The target is a putative pre-16S rRNA nuclease from bacteria.

Target sequence: MKVLAVDYGSKRIGLAVGNSMTRVATPLGQFATGNIQEALAQILKRVGEFEIGHIVVGYPLHADGSPSRTCGQVDRFVNFLRKRIAVPVTLVDEKLSSVAAEEMSRDIPGDFRKRKTFLDALAAQVILQKYFEHS

Starting minibinder sequence: DDDDEEVVLSAKLVERVQRILAKIRKRAEEKGVPEKLQKLFMFIVHAVIHFFAQKGDDEPSNKDIAKGAKKLFGRVPDDDEAGAEFLAEVLAD

Modelled complex:
Amino acid sequence: MKVLAVDYGSKRIGLAVGNSMTRVATPLGQFATGNIQEALAQILKRVGEFEIGHIVVGYPLHADGSPSRTCGQVDRFVNFLRKRIAVPVTLVDEKLSSVAAEEMSRDIPGDFRKRKTFLDALAAQVILQKYFEHS
Amino acid sequence: DDDDEEVVLSAKLVERVQRILAKIRKRAEEKGVPEKLQKLFMFIVHAVIHFFAQKGDDEPSNKDIAKGAKKLFGRVPDDDEAGAEFLAEVLAD
Repeated sequence: MKVLAVDYGSKRIGLAVGNSMTRVATPLGQFATGNIQEALAQILKRVGEFEIGHIVVGYPLHADGSPSRTCGQVDRFVNFLRKRIAVPVTLVDEKLSSVAAEEMSRDIPGDFRKRKTFLDALAAQVILQKYFEHS
Repeated sequence: DDDDEEVVLSAKLVERVQRILAKIRKRAEEKGVPEKLQKLFMFIVHAVIHFFAQKGDDEPSNKDIAKGAKKLFGRVPDDDEAGAEFLAEVLAD
């Protein structure tokens, strides 16, 4: 089954796609969005393009497990998303995903880290990888 | 501008990358490669693929991917030449 991971932000969304059978997660990229409706439009496009059967959305908890200010924005986004699609939506704790992304980025030479497009997509890929590890 | 260009992988390229990475994972598990190194393999292949996509190349050869992976492996602080050789072998098949 194809799974889409979303790293939601008010100005940009990061996307990754993977297969639950192989548990391989691939970062797609990041999209500029001006509002929640533009973010929803990008999600719906990818759901059709990749034939997505499940969506996961990062839930950005602090290291101590408390919700960040972004969690409220995610809650609102997910509420709108569930009204627009038929596929299930699951929240994934980004605390563990943030730690994993940081560990991966330590192995990258500094000048390669300046490749904004790839690095900006990593958070979504990590969200999806963590979902696969917990399911 | 070119430096700020947003790049999104096509469905075609993603499917190919997924097949390559599934093969890499399977071979790595068969050889008992540590999970941390398996994650590094996945990361390196994705980084190389995004590099080619950013240049507008949606169909890099396995040889091109292996070359890029070898170069990127040589720049990682924990330089594991056996890992780079493993990736090159899997991609050459």

All structures and effects described here come from computation, and none has been measured in an experiment.

## Variant 1: Gln at 43

With glutamine in place of Phe43, in the binder's second helix, predicted affinity increases. Phenylalanine lies against the target's Met104, Ile108, Phe118 and Leu122. Glutamine keeps only Met104 from that group but adds a hydrogen bond to target Gln125, which suggests that a polar partner suits this spot better than a broad hydrophobic contact. Distant contacts shift too, with binder Val8 moving from target Phe31 to Arg46, so the new bond may not be the whole explanation. This variant becomes the reference, the design against which further swaps are made and compared.

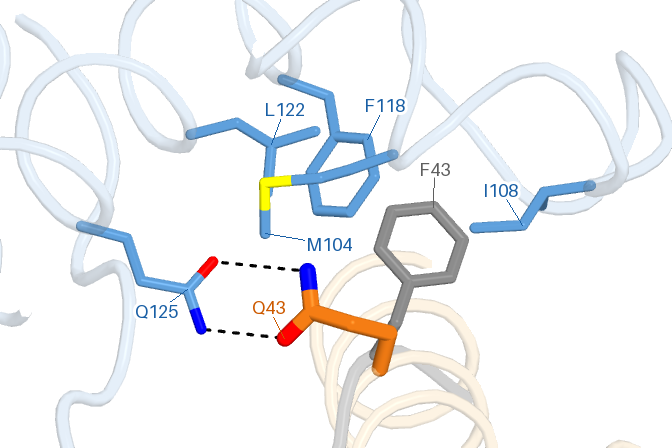
Glutamine (orange) in place of binder Phe43 (gray), with target Met104, Ile108, Phe118, Leu122 and Gln125 in blue. The close-ups each come from a single predicted structure, whose polar contacts are dashed; the text counts only contacts that most of the models share.

## Variant 2: Met at 46

Methionine in place of His46, also in the binder's second helix, is expected to reduce affinity sharply. The histidine hydrogen-bonds to target Thr26 and rests against both Thr26 and Pro27. Methionine has neither its ring nor its polar nitrogens, a plausible cause, although this variant yields no reliable binding pose to inspect. His46 stays.

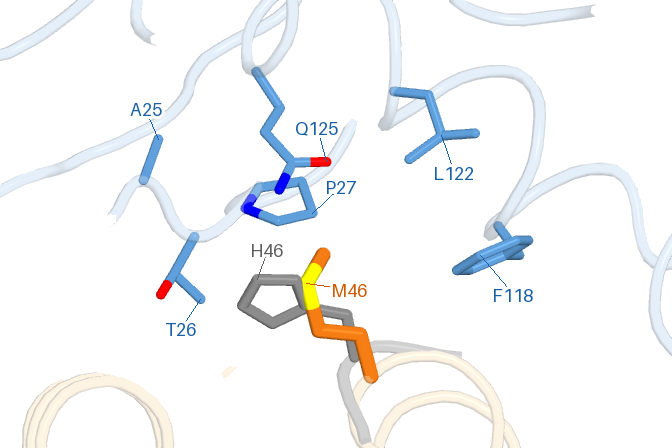
Methionine in place of binder His46, shown with target Thr26, Pro27, Phe118 and Gln125.

## Variant 3: Asp at 46

The modelled interaction gets much weaker with aspartate in place of binder His46. Aspartate still touches target Pro27, but it loses Thr26 and hydrogen-bonds to target Gln125 instead, while binder Gln43 loses its own bond to that residue. Polarity alone is apparently not enough: the shorter side chain gives up histidine's partner and may compete for a neighbour's. The reference is unchanged.

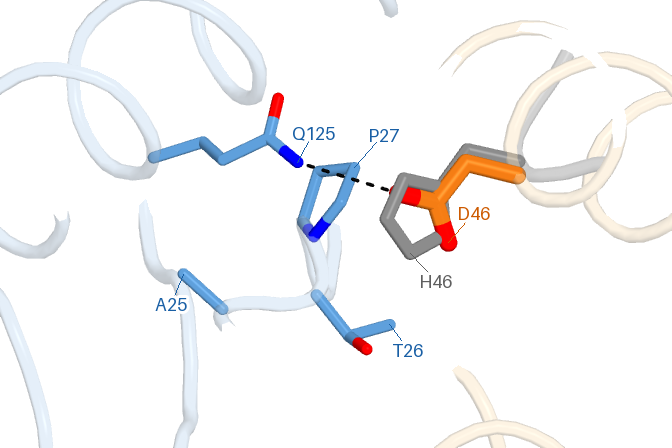
Aspartate in place of binder His46, with target Ala25, Thr26, Pro27 and Gln125.

## Variant 4: Lys at 72

Lysine in place of Leu72, in the binder's third helix, leaves predicted affinity about where it was. Leucine contacts the target's Ile108, Pro109 and Phe112. Lysine loses Ile108 but keeps the others, probably because its long hydrocarbon stem can stand in for leucine. Binder Leu40 also picks up a contact with target Asp107. The swap is not kept.

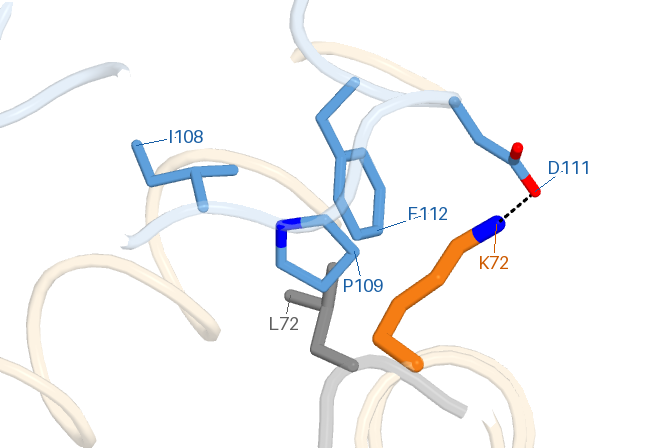
Lysine in place of binder Leu72, beside target Ile108, Pro109, Asp111 and Phe112.

## Variant 5: Phe at 8

Putting phenylalanine in place of Val8, in the binder's N-terminal loop, makes little difference to the modelled interaction. Valine touches target Leu28 and Arg46, and the aromatic ring extends that footprint to target Leu15, Gly29, Gln30 and Phe31. There seems to be room for a large side chain, but the contacts do not explain why the wider coverage brings no gain. The reference keeps Val8.

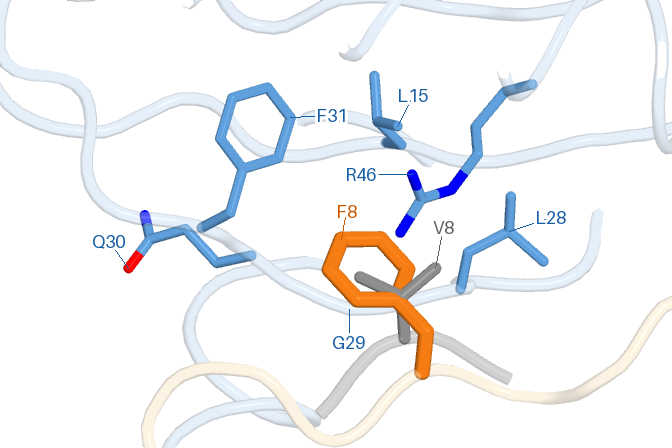
Phenylalanine in place of binder Val8, among target Leu15, Leu28, Gly29, Gln30, Phe31 and Arg46.

## Variant 6: Glu at 71

Predicted affinity holds steady with glutamate in place of Lys71, in the binder's third helix. Lysine leans on target Phe112, whereas glutamate makes no lasting contact with the target. Nearby, binder Arg75 forms a salt bridge with target Asp111. Either the lysine contact is worth little or the salt bridge offsets its loss. Lys71 is retained.

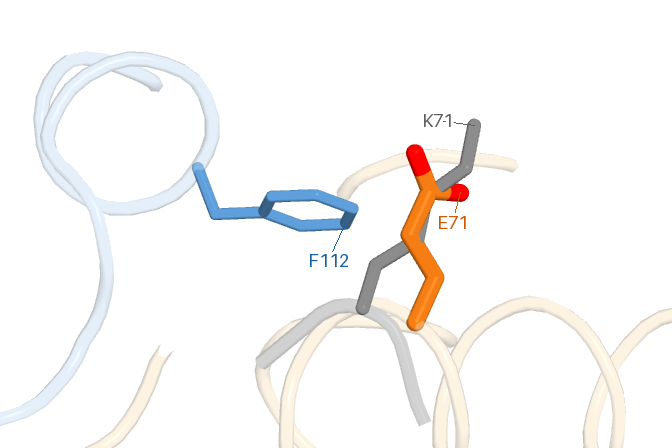
Glutamate in place of binder Lys71, shown with target Phe112.

## Variant 7: Val at 47

Valine in place of Ala47, in the binder's second helix, is expected to leave affinity essentially unchanged. Alanine already meets target Ile108 and Phe118, and valine reaches target Phe112 as well. This hydrophobic patch appears to accept the extra bulk without rewarding it, and Ala47 stays.

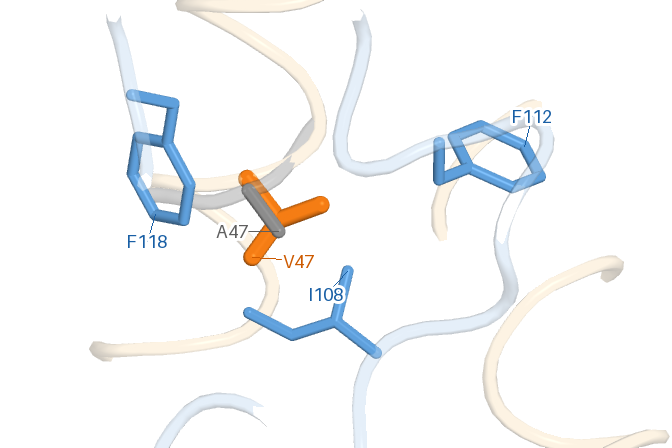
Valine in place of binder Ala47, facing target Ile108, Phe112 and Phe118.

## Variant 8: Trp at 9

With tryptophan in place of Leu9, in the binder's N-terminal loop, predicted affinity decreases steeply. Leucine engages target Leu28 through both a side-chain contact and a hydrogen bond between the backbones. The tryptophan variant cannot be placed on the target with confidence. Its large ring system may not fit where the chains run so close together. The swap is dropped.

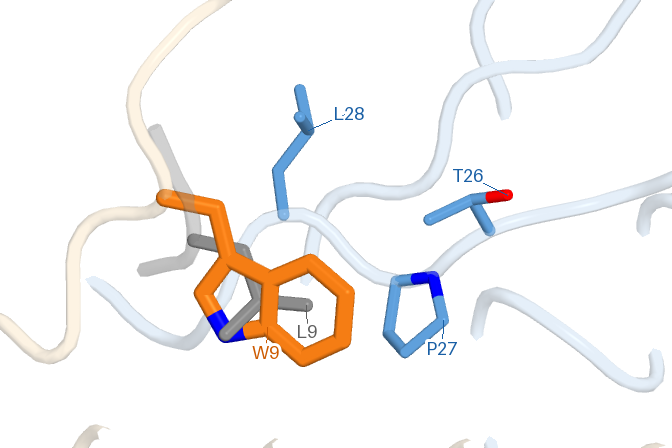
Tryptophan in place of binder Leu9, with target Thr26, Pro27 and Leu28.

## Variant 9: Lys at 46

Lysine in place of binder His46 makes the modelled interaction far weaker. No dependable pose emerges to compare with histidine's hold on target Thr26 and Pro27. Lysine can donate hydrogen bonds, but it is long, flexible and charged. Together with methionine and aspartate, it suggests that the site favors a compact ring able to pack and hydrogen-bond at once. His46 remains.

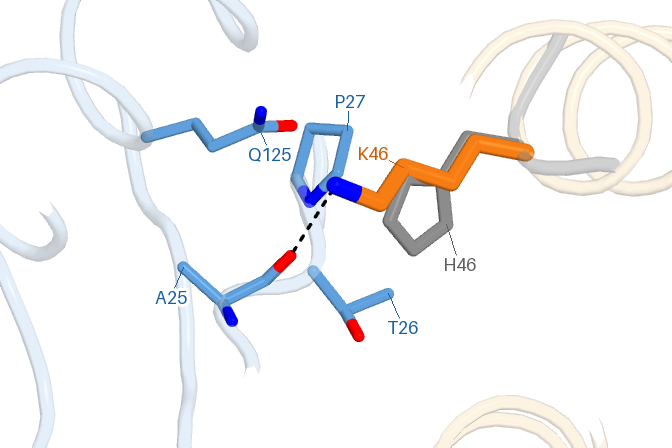
Lysine in place of binder His46, with target Ala25, Thr26, Pro27 and Gln125.

## Variant 10: Ile at 9

Isoleucine in place of binder Leu9 is expected to reduce affinity. Although the same size as leucine, it only grazes target Pro27 and Leu28, and the backbone hydrogen bond to Leu28 disappears. The adjacent binder Val8 also loses target Leu28 and Arg46. Branching next to the backbone may keep this stretch of loop from settling onto the target. The reference keeps leucine.

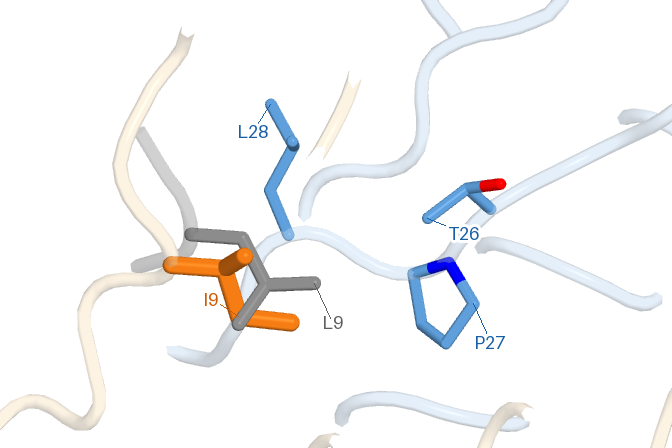
Isoleucine in place of binder Leu9, near target Thr26, Pro27 and Leu28.

## Variant 11: Ile at 72

The modelled interaction is about as strong with isoleucine in place of binder Leu72. Like lysine, isoleucine keeps target Pro109 and Phe112 and loses Ile108, so the exact shape seems to matter little here. Elsewhere, binder Glu6 gains contact with target Phe31 and a hydrogen bond to the backbone of target Ala32, with no net benefit. The swap is not carried forward.

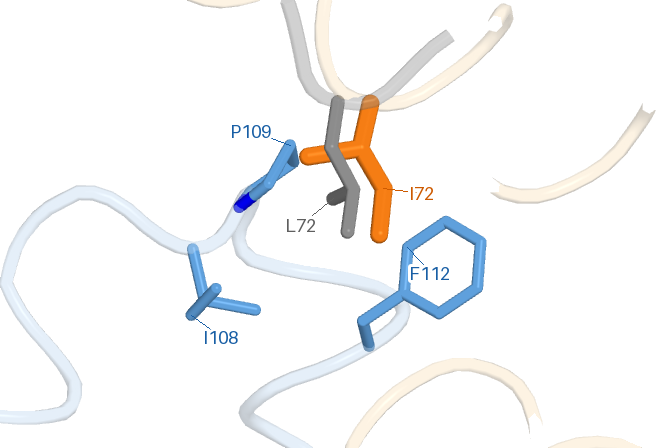
Isoleucine in place of binder Leu72, beside target Ile108, Pro109 and Phe112.

## Variant 12: Val at 9

Predicted affinity decreases greatly with valine in place of binder Leu9. The backbone hydrogen bond to target Leu28 survives, but the shorter side chain no longer nestles against that residue, and binder Val8 loses target Arg46. The backbone bond is evidently not sufficient. Since larger, smaller and differently branched side chains all fare worse, leucine's particular reach and shape probably matter. Leu9 stays.

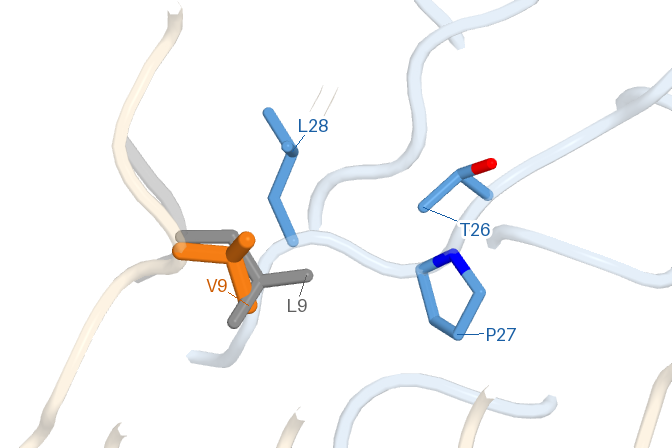
Valine in place of binder Leu9, with target Thr26, Pro27 and Leu28.

## Variant 13: Pro at 14

Proline in place of Val14, in the binder's first helix, is expected to reduce affinity severely. Valine sits against target Phe50, while the proline variant has no trustworthy pose. Proline lacks the backbone NH used in helical hydrogen bonding, so the cause could be a distorted helix as much as a lost hydrophobic contact. Val14 is retained.

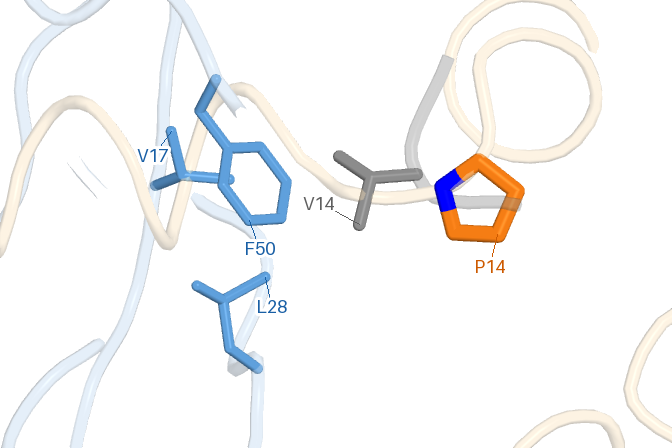
Proline in place of binder Val14, with the variant laid onto the reference's pose beside target Val17, Leu28 and Phe50.

## Variant 14: Glu at 18

With glutamate in place of Gln18, in the binder's first helix, the modelled interaction gets weaker. Glutamine hydrogen-bonds to target Thr26. Glutamate, which lacks the amide's hydrogen-bond donor, forms a salt bridge with target Lys2 instead, and binder His46 loses its bond to target Thr26 too. The new charge pair apparently does not make up for the bonds around that threonine. The reference keeps Gln18.

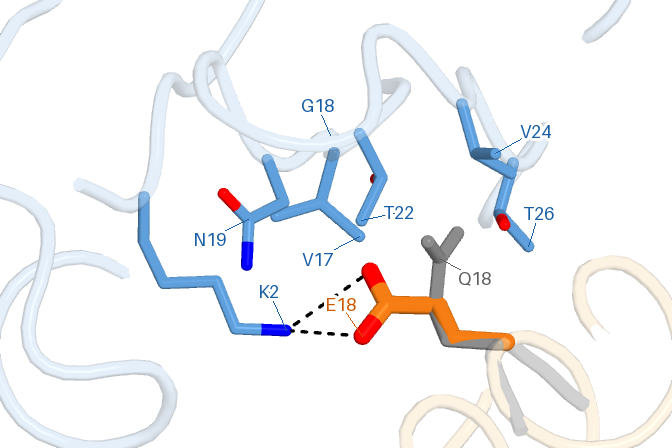
Glutamate in place of binder Gln18, with target residues including Lys2, Val17, Val24 and Thr26.

## Variant 15: Glu at 4

Glutamate in place of Asp4, near the binder's N-terminus, has no appreciable effect on predicted affinity. Neither side chain makes a persistent target contact in this comparison, and the charge is the same, so the extra methylene probably has little to act on. Asp4 stays.

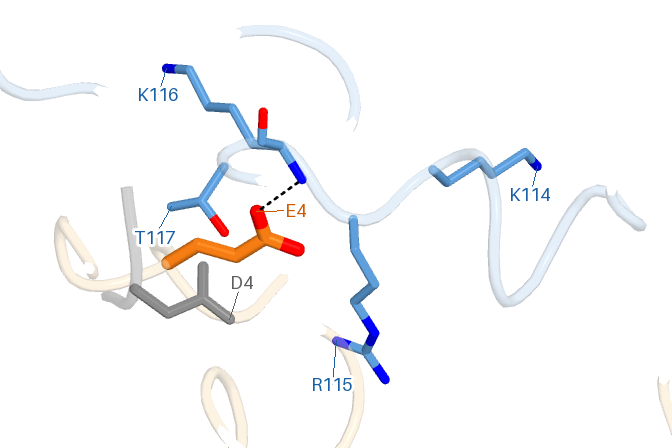
Glutamate in place of binder Asp4, shown with target Lys114, Arg115, Lys116 and Thr117.

## Variant 16: Tyr at 25

Affinity is expected to stay much the same with tyrosine in place of Arg25, in the binder's first helix. Arginine hydrogen-bonds to the backbone of target Thr22, and tyrosine finds no stable partner. That bond may be dispensable, or its loss may be balanced by new contacts from binder Glu6 to target Phe31 and Ala32, and from binder Val14 to target Val17. The swap is set aside.

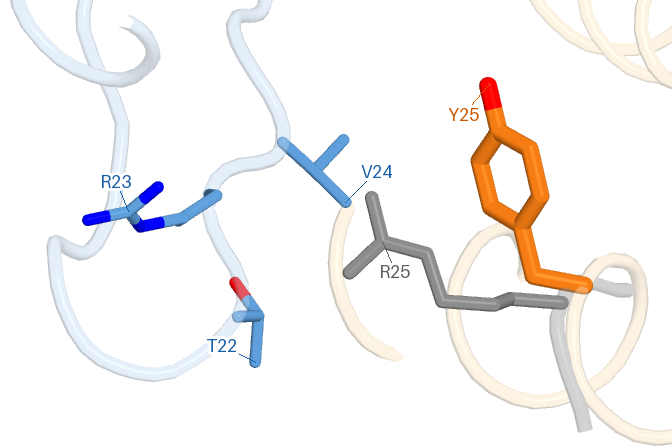
Tyrosine in place of binder Arg25, near target Thr22, Arg23 and Val24.

## Variant 17: Leu at 50

Leucine in place of His50, in the binder's second helix, leaves the modelled interaction much weaker. Histidine hydrogen-bonds to the backbone of target Pro27 while touching target Pro27, Leu28 and Phe118. Leucine meets target Pro27, Phe118 and Ala121, but its side chain cannot hydrogen-bond. Binder His46 also switches its bond from target Thr26 to the Ala25 backbone, and binder Val8 trades target Leu28 and Arg46 for Phe31. His50 may therefore help position the surrounding interface, and it is retained.

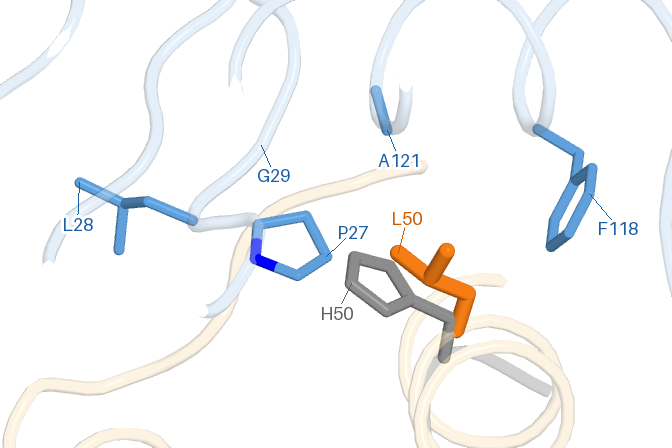
Leucine in place of binder His50, among target Pro27, Leu28, Gly29, Phe118 and Ala121.

## Variant 18: Leu at 22

Predicted affinity increases with leucine in place of Ala22, in the binder's first helix. In the reference, alanine has no consistent contact with the target, whereas leucine is long enough to lie against target Thr22. The salt bridge between binder Arg75 and target Asp111 also appears, but it turns up in several variants that bring no gain, making the new nonpolar contact the likelier cause. This variant, which also carries Gln43, becomes the reference.

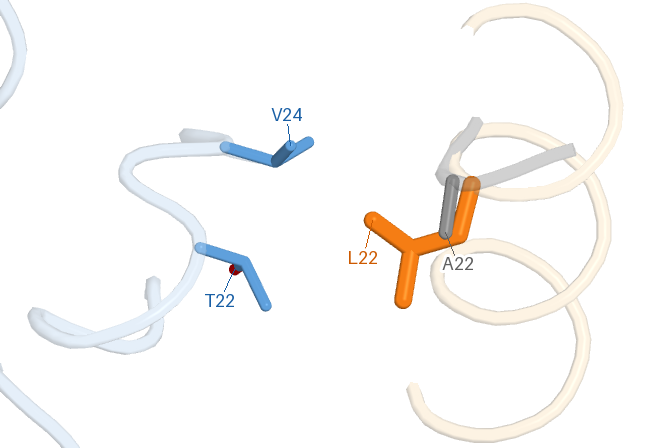
Leucine in place of binder Ala22, beside target Thr22 and Val24.

## Variant 19: Ile at 72, alongside Leu22

On the new reference, isoleucine in place of binder Leu72 again leaves predicted affinity about level. Both side chains contact target Pro109 and Phe112, consistent with a site that is tolerant of shape. Binder Val14 gains a contact with target Leu28, to no clear advantage. Leu72 stays.

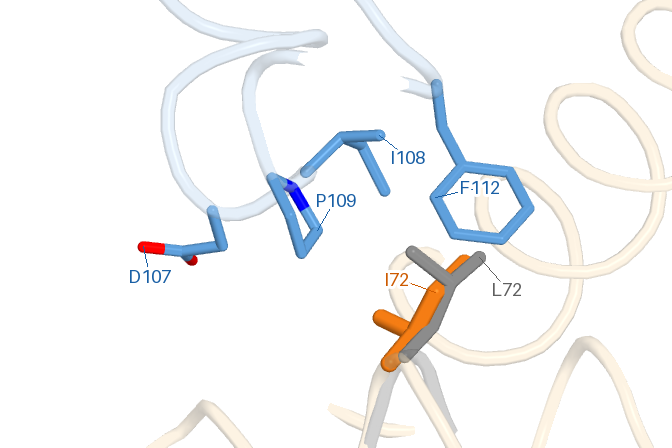
Isoleucine in place of binder Leu72, with target Asp107, Ile108, Pro109 and Phe112.

## The resulting design and what the predictions favor

The best design carries glutamine in place of Phe43 and leucine in place of Ala22. Its modelled interaction is much stronger than that of the starting binder, and its interface is predicted with confidence.

Final sequence: DDDDEEVVLSAKLVERVQRILLKIRKRAEEKGVPEKLQKLFMQIVHAVIHFFAQKGDDEPSNKDIAKGAKKLFGRVPDDDEAGAEFLAEVLAD

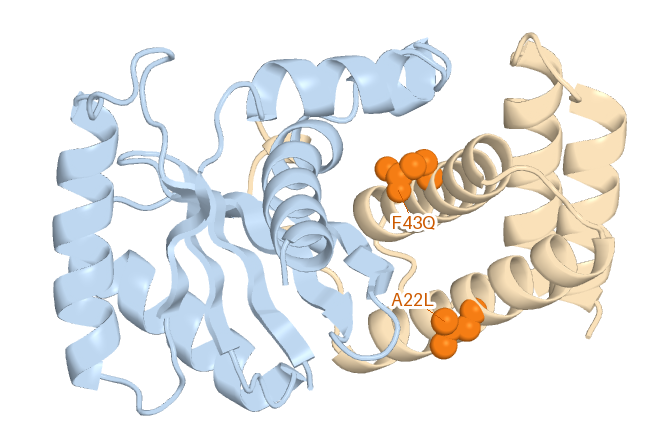
The whole final complex, with the target in pale blue, the binder in pale orange and the binder's Gln43 and Leu22 side chains as orange spheres.

The predictions favor a binder that fits closely along the target's Thr26, Pro27 and Leu28. On the binder, that means glutamine at 18 and histidine at 46 to hydrogen-bond with the threonine, histidine at 50 to bond with the proline's backbone, and leucine at 9 to meet target Leu28 with both backbone and side chain. Around this core, they favor glutamine at 43 as a polar partner for target Gln125, leucine at 22 to reach target Thr22, and keeping valine at 14 against target Phe50.

Binder positions 4, 8, 25, 47, 71 and 72 tolerate the swaps tried, with no predicted gain even where contact grows. The swaps to avoid are those at the core: tryptophan or a beta-branched residue at 9, proline at 14, glutamate at 18, methionine or a charged residue at 46, and leucine at 50. There, even a seemingly conservative change can lower predicted affinity.